# Reading a minibinder's interface with a DUF5675 protein

The target is a bacterial protein of the DUF5675 family, possibly a single domain of it. The binder is a 93-residue miniprotein.

Target sequence: MKVLRYERFLKSQYGTFSKVTLFDENKNILANFTGLECIGEPTNESGLKRPIKPSIYAATWIWSANYSPVLKIKIPHVYSDELSKNRLIRIHHGSWLKDTIGCLLLGLCFLYNAQGEIIGIGKTRLAMKKLYELIGENDFIVEVIDAN

Starting binder: MYRFEANEEDLELLQDFFDEDELESLFLEALKNLSIDATTKLRVEDVDGKSLLLTITKVRGPDGSPDGSALRIVVTDLSDGNRSFVVFFYVEQ

The predicted pose of the binder on its target:
């Protein structure tokens, strides 16, 4: 199975930012992306607008009424026994912290303000299309890790 | 309602880095927070190292805009000989 790894490297008022890497079944790098998640202590509880816990998750492609008409593709549903009891976590497009209440945002750019701080991610619809083209509608693994 | 004023090729370059609703969100926030004639900058860097610089200035808008203001955005392609172009953004009634 292919692996999409969110490696969290920065937490700020603007979000939790990741370097994201897609690996093939032989652990070769297929692509690099940018990632954005909510801030705060990771949790599996709903309604807190917090990131999911660092872990290994399964992912399957679903038709999302909110996102799939705009993207014209299915999007990943990210799940595990612990997570799925309370939360519906997806990977989808969006540039800013306000675009997520816990889902994993995916892009191809980091956006910097005049002070040199990362404030968001960009090319987020293109990122979703690229992910879809590289994986197809096959199941895959999502790995979420905190880096130092 | 929002309006972008630029030629089609220039908008295509911005669309390589942003979806339209991402740009709208960014520019609405700038329009809200800048004073007339104030400028802010946004740098964008993709995973391949290509970069844009957006230089965003709040200016007087066309007649009929809600608060009489607009953004003038100078987009500079830092990865292509610093080629630049201008986009205007404003709210229509």
């Amino acid at each position: 199975m292919k692996v999409l790894r969110y490696e969290r490297f920065l937490k700020s008022q603007y979000g939790t930012f990741s370097k994201v890497t897609l690996f093939d079944e032989n652990k070769n790098i297929l692509a690099n992306f940018t990632g954005l998640e909510c801030i705060g202590e990771p949790t599996n509880e709903s309604g807190l607008k917090r990131p999911i816990k660092p872990s290994i998750y399964a992912a399957t492609w679903i038709w999302s009424a909110n996102y799939s008409p705009v993207l014209k593709i299915k999007i990943p549903h990210v799940y595990s026994d612990e997570l799925s009891k309370n939360r519906l976590i997806r990977i989808h497009h969006g540039s800013w912290l306000k675009d997520t209440i816990g889902c994993l945002l995916l892009g191809l750019c980091f956006l910097y303000n005049a002070q040199g701080e990362i404030i968001g991610i960009g090319k987020t619809r293109l990122a979703m299309k690229k992910l879809y083209e590289l994986i197809g509608e096959n199941d895959f693994i999502v790995e979420v890790i905190d880096a130092n | 309602m929002y309006r972008f004023e630029a030629n089609e090729e220039d908008l295509e370059l911005l669309q390589d880095f942003f979806d339209e609703d991402e740009l709208e969100s960014l520019f609405l926030e700038a329009l809200k927070n800048l004073s007339i004639d104030a400028t802010t900058k946004l740098r964008v860097e993709d995973v391949d190292g290509k970069s844009l610089l957006l230089t965003i200035t709040k200016v007087r808008g066309p007649d009929g805009s809600p608060d009489g203001s607009a953004l003038r955005i100078v987009v500079t392609d830092l990865s292509d000989g610093n080629r630049s172009f201008v986009v205007f953004f404003y709210v229509e009634q």

The target's site includes strand residues N32 to T34 and L108 to Y112, loop residues W96, A114 and K123, and a helical stretch formed by T124, R125 and L126. The binder pairs its second strand with the target's through backbone hydrogen bonds, while its first two helices and their connecting loop lie near target W96, K123 and R125.

All structures and binding changes here are computed predictions, not observations. Each variant is compared with the baseline, the best design so far. Residues belong to the binder unless marked as the target's.

## K to Y at position 41, V to L at position 47

Problem: Assume Y41 and L47 are introduced. Is binding predicted to drop?

Solution: No, it is predicted to stay about level, so the baseline stands. On the second strand, Y41 rests against target A114 but loses lysine's backbone hydrogen bond to it. In the following loop, L47 keeps valine's contacts with target N32, F33 and L108 and also reaches T34.

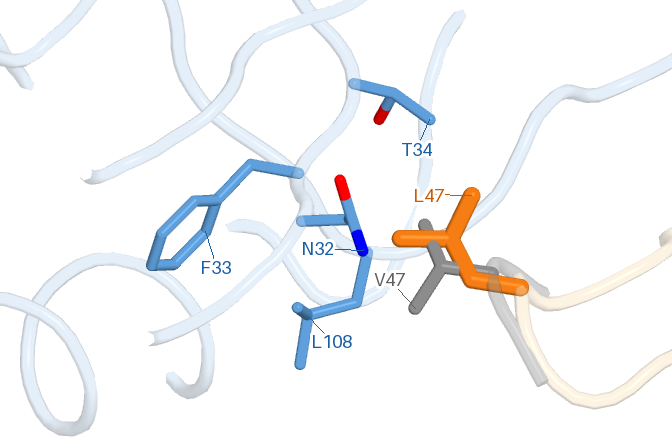
V to L at position 47 beside target N32, F33, T34 and L108, with the old side chain gray, the new one orange and target residues blue. These views use one predicted model apiece and draw its polar contacts as dashes; the description keeps to bonds found in a majority of the models.

## E to K at position 12, K to E at position 41

Problem: Is predicted binding preserved with K12 and E41?

Solution: Preserved and improved, and both mutations enter the baseline. Position 12, in the first helix, has no lasting target contact before or after. E41 keeps the backbone bond to target A114 and adds packing there. Either charge reversal could be responsible.

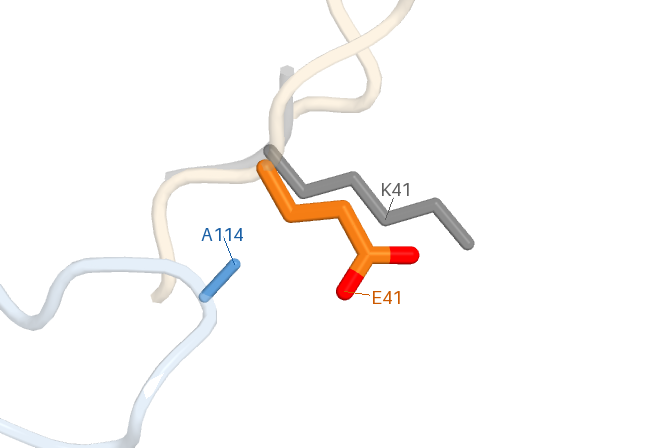
K to E at position 41, with target A114.

## D to S at position 16, D to N at position 46

Problem: Say whether S16 and N46 help or hurt predicted binding.

Solution: They help, and both are kept. In the first helix, S16 retains a backbone bond to target K123. On the strand, neutral N46 gives up the salt bridge to that lysine and only grazes target L108 and C109. Meanwhile, loop residue D19 gains a bond to target L126's backbone, which may contribute.

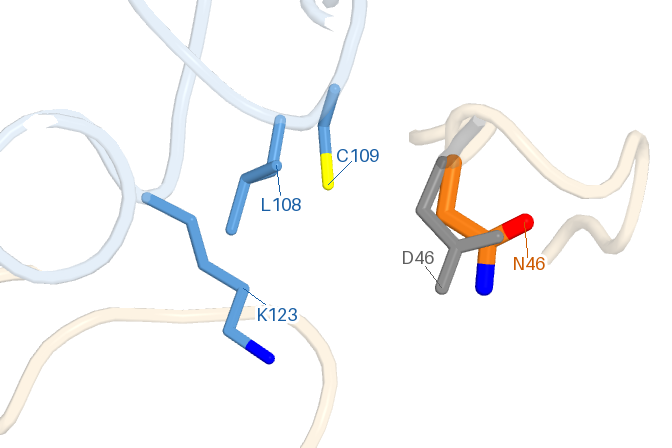
D to N at position 46, with target L108, C109 and K123.

## F to I at position 18, R to Y at position 43

Problem: With I18 and Y43, is the binder expected to hold on as well as before?

Solution: No, far less well, and the pair is dropped. Loop residue I18 now packs against target L111, and Y43 keeps arginine's strand bond and packing with target Y112. But D19 loses its bonds to the backbone of target T124 and R125, suggesting a disturbed loop.

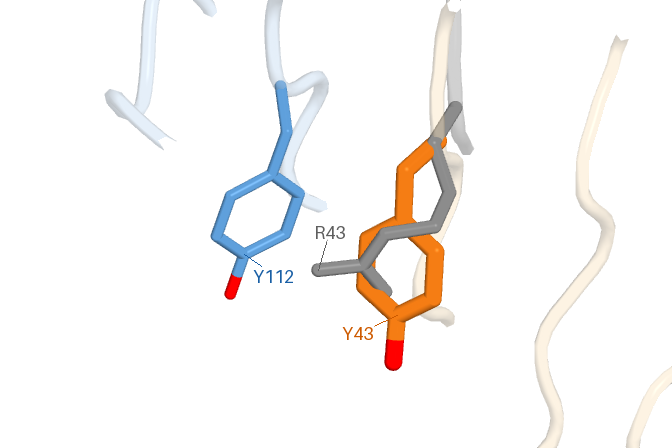
R to Y at position 43, with target Y112.

## E to M at position 45, V to L at position 47

Problem: Suppose M45 and L47 go in. Does predicted binding fall?

Solution: Yes, sharply, so neither is kept. No reliable bound arrangement emerges. E45 normally pairs with target F110's backbone. Since L47 was tolerated in an earlier pairing, suspicion falls on M45, without proof.

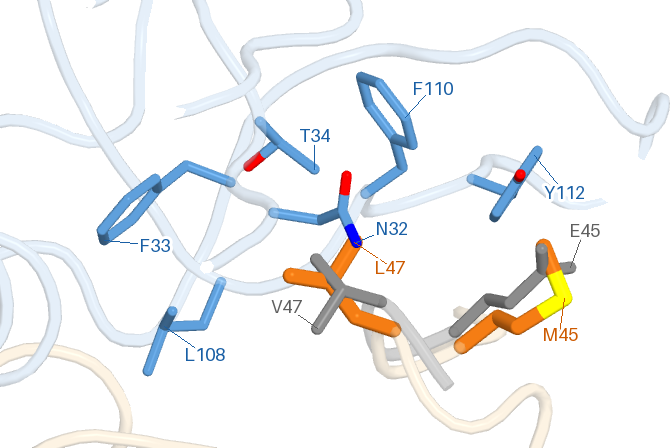
V to L at position 47 and E to M at position 45, with target N32, F33, T34, L108, F110 and Y112.

## F to T at position 18, R to H at position 43

Problem: Does predicted binding survive T18 and H43?

Solution: No, it is greatly reduced, and the baseline stays. The complex is too uncertain to read contacts from. Losing the loop's aromatic bulk or arginine's long reach along target Y112 could be the cause.

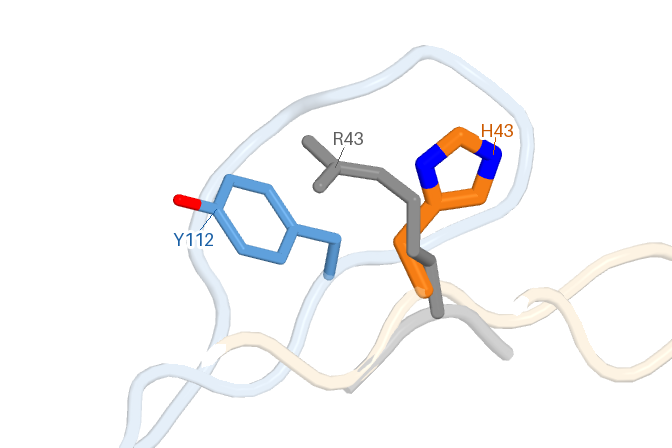
R to H at position 43, with target Y112.

## E to L at position 41, R to Y at position 43

Problem: Do L41 and Y43 help or hurt the modelled binding?

Solution: They hurt greatly and are discarded. Both keep their contacts with target A114 and Y112, so contacts do not explain the loss. Every variant replacing R43 fares badly, which suggests arginine matters, although it never changes alone.

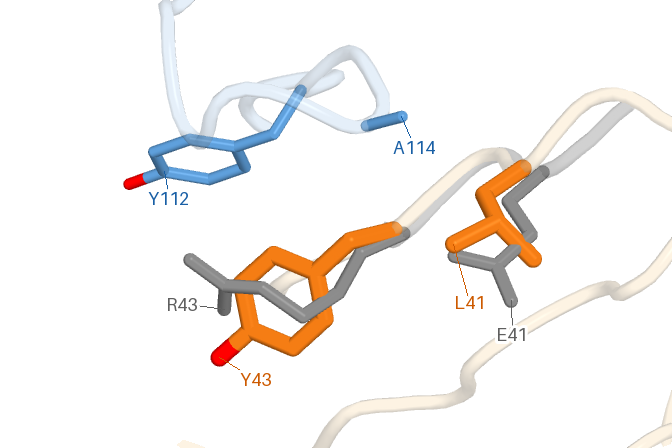
R to Y at position 43 and E to L at position 41, with target Y112 and A114.

## D to S at position 21, L to R at position 42

Problem: Is the S21, R42 variant predicted to hold on as well?

Solution: No, less well, and it is set aside. In the loop, S21 forfeits the salt bridge to target R125. On the strand, R42 packs against target I119, bringing charge to a greasy patch that leucine only brushed. Neighboring V44 loses target L111. Either mutation could be costly.

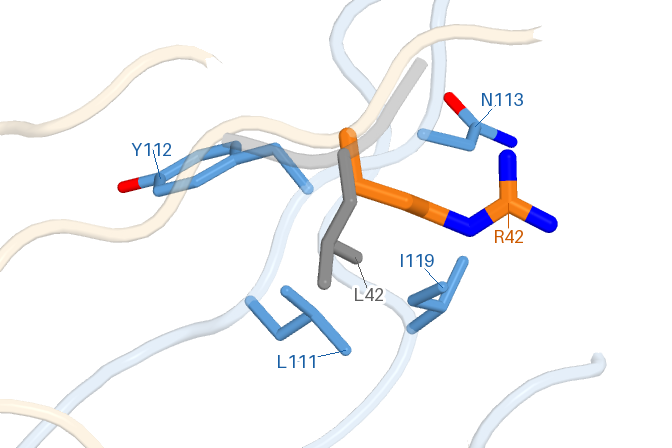
L to R at position 42, with target L111, Y112, N113 and I119.

## D to Y at position 19, E to G at position 41

Problem: Assume Y19 and G41 are introduced. Is binding predicted to weaken?

Solution: Yes, severely, so the baseline stands. D19 accepts hydrogen bonds from the backbone of target T124, R125 and L126, as aspartates often do at a helix's start. Y19 merely leans on target R125. G41 trades packing on target A114 for a backbone bond. The lost helix cap is the likelier cause.

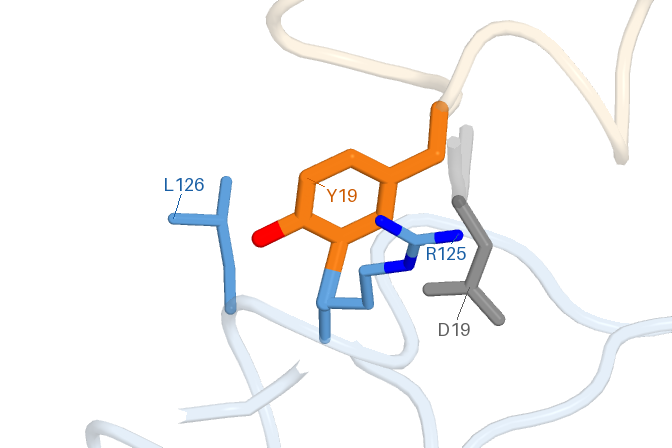
D to Y at position 19, with target R125 and L126 and the old binder laid onto the new pose.

## F to W at position 17, D to P at position 19

Problem: Is predicted binding preserved with W17 and P19?

Solution: No, it is much reduced, and neither is retained. W17, in the first helix, packs against target K123, which phenylalanine only skimmed. P19 touches target R125 and L126, but its ring cannot accept hydrogen bonds. Packing apparently cannot replace the cap.

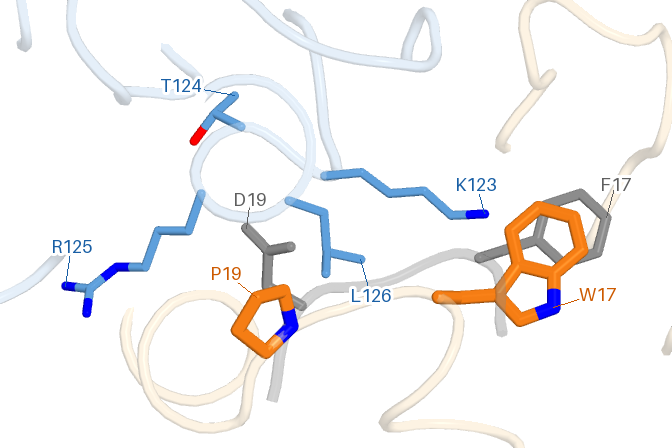
D to P at position 19 and F to W at position 17, with target K123, T124, R125 and L126.

## D to E at position 21

Problem: Say whether E21 helps or hurts predicted binding.

Solution: Neither, so D21 stays. The longer acid keeps the salt bridge to target R125 and adds packing. Either length seems to serve.

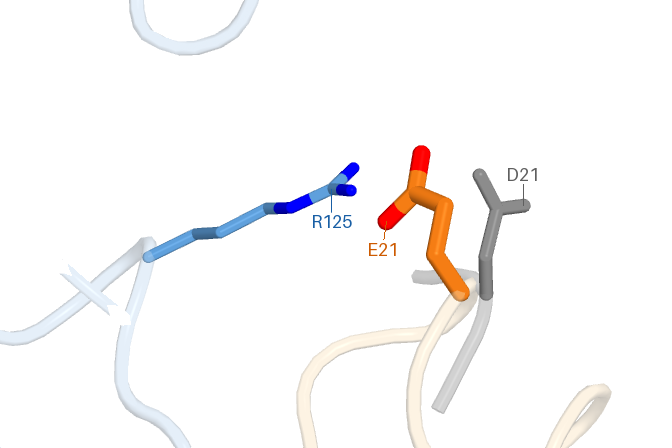
D to E at position 21, with target R125.

## S to K at position 84

Problem: With K84, is the binder expected to hold on as well as before?

Solution: Yes, about as well, and the baseline is unchanged. Neither residue at this fifth-strand position makes lasting target contact, which probably explains the indifference.

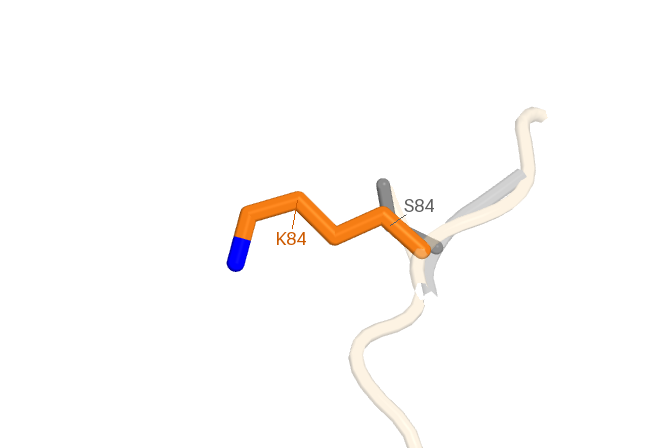
S to K at position 84, with no target residue close enough to draw.

## F to Q at position 17

Problem: Suppose Q17 goes in. Does predicted binding drop?

Solution: No, it stays roughly level, and F17 remains. Q17 packs against target K123 and N46 gains a bond to it, while S16 and D19 each lose a bond. A ring here appears dispensable.

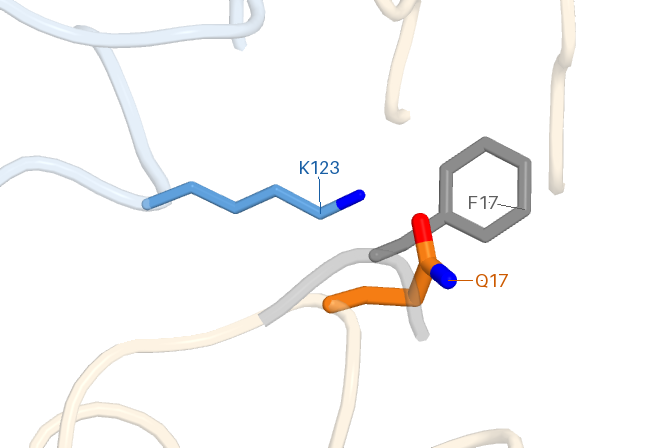
F to Q at position 17, with target K123.

## F to L at position 17, V to I at position 44

Problem: Is modelled binding preserved with L17 and I44?

Solution: No, it falls steeply, and both are dropped. L17 only grazes target G122 and K123. On the strand, I44 contacts target C109 and L111 just as valine does. Its extra carbon might crowd that spot, but the contacts do not settle this.

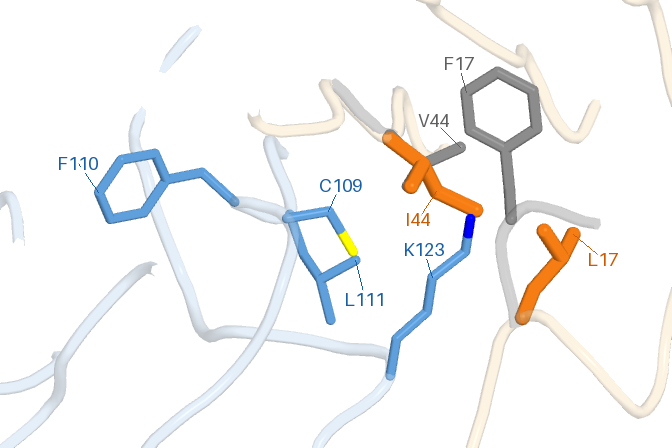
V to I at position 44 and F to L at position 17, with target C109, F110, L111 and K123.

## F to Y at position 17

Problem: Does Y17 help or hurt predicted binding?

Solution: It helps and joins the baseline. Like phenylalanine, it only brushes target C109 and K123. Elsewhere, E45 gains packing on target Y112 and N46 bonds to target K123. Those gains also accompany Q17, so they do not fully explain the benefit.

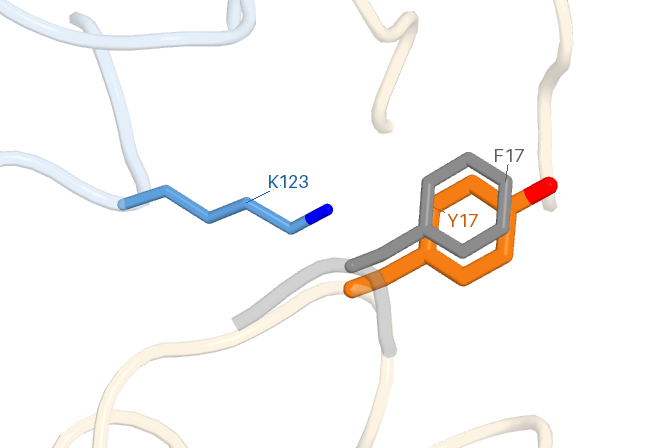
F to Y at position 17, with target K123.

## D to G at position 19, E to P at position 45

Problem: Is the G19, P45 variant predicted to hold on as well?

Solution: No, far less well, and it is discarded. No dependable complex emerges. Glycine has no side chain to cap the target's helix, and proline lacks the backbone NH used in strand pairing at target F110. Either loss might suffice.

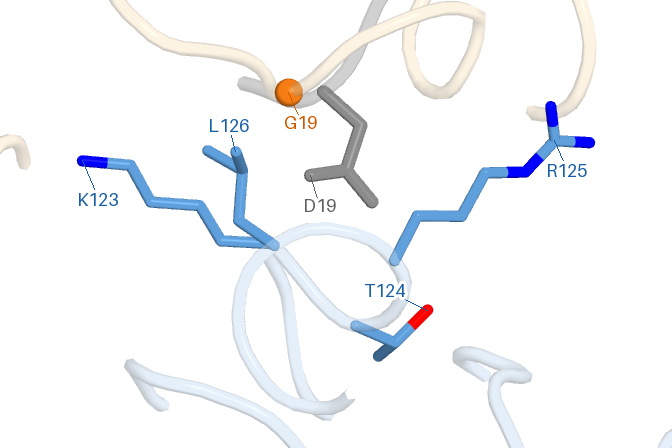
D to G at position 19, with target K123, T124, R125 and L126.

## L to F at position 26, L to V at position 31

Problem: Assume F26 and V31 are introduced. Is binding predicted to drop?

Solution: No, it is predicted to rise, and both second-helix mutations are kept. F26 packs against target W96, where the baseline's leucine has no lasting contact. Position 31 remains without one. Aromatic packing is a plausible cause, though F26 is not tested alone.

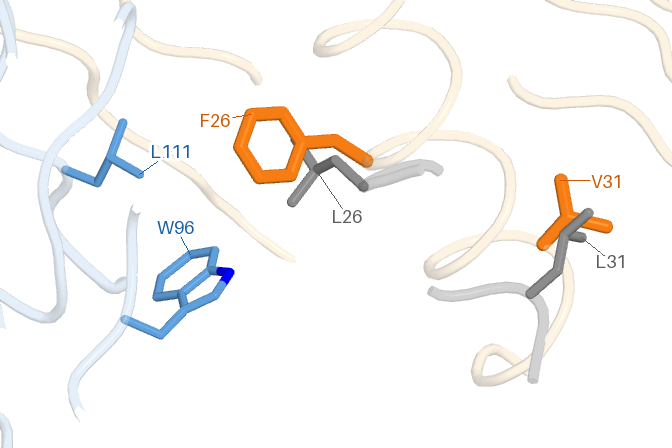
L to F at position 26 and L to V at position 31, with target W96 and L111.

## What this target wants

The best design carries K12, S16, Y17, F26, V31, E41 and N46. It has a confidently modelled interface and is predicted to bind far better than the start.

Final binder: MYRFEANEEDLKLLQSYFDEDELESFFLEAVKNLSIDATTELRVENVDGKSLLLTITKVRGPDGSPDGSALRIVVTDLSDGNRSFVVFFYVEQ

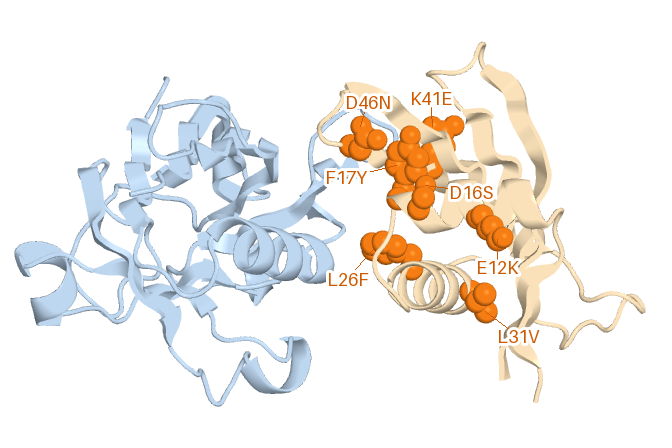
The final complex, with the target pale blue, the binder pale orange and side chains that differ from the start as orange spheres.

The predictions favor a small hydrogen-bond acceptor, D19, capping the target's helix at T124 to L126, with an acid at position 21 near target R125. They favor an intact paired strand: long R43 and polar E45 beside target Y112, compact V44 on target C109 and L111, and a following V47 against target N32, F33 and L108. Tyrosine is preferred at position 17, and an aromatic at position 26 appears to suit target W96.

They argue against replacing D19, F18 or R43, putting methionine or proline at position 45, charging position 42 or enlarging V44. Each of these warnings comes from paired mutations, so individual blame remains an inference.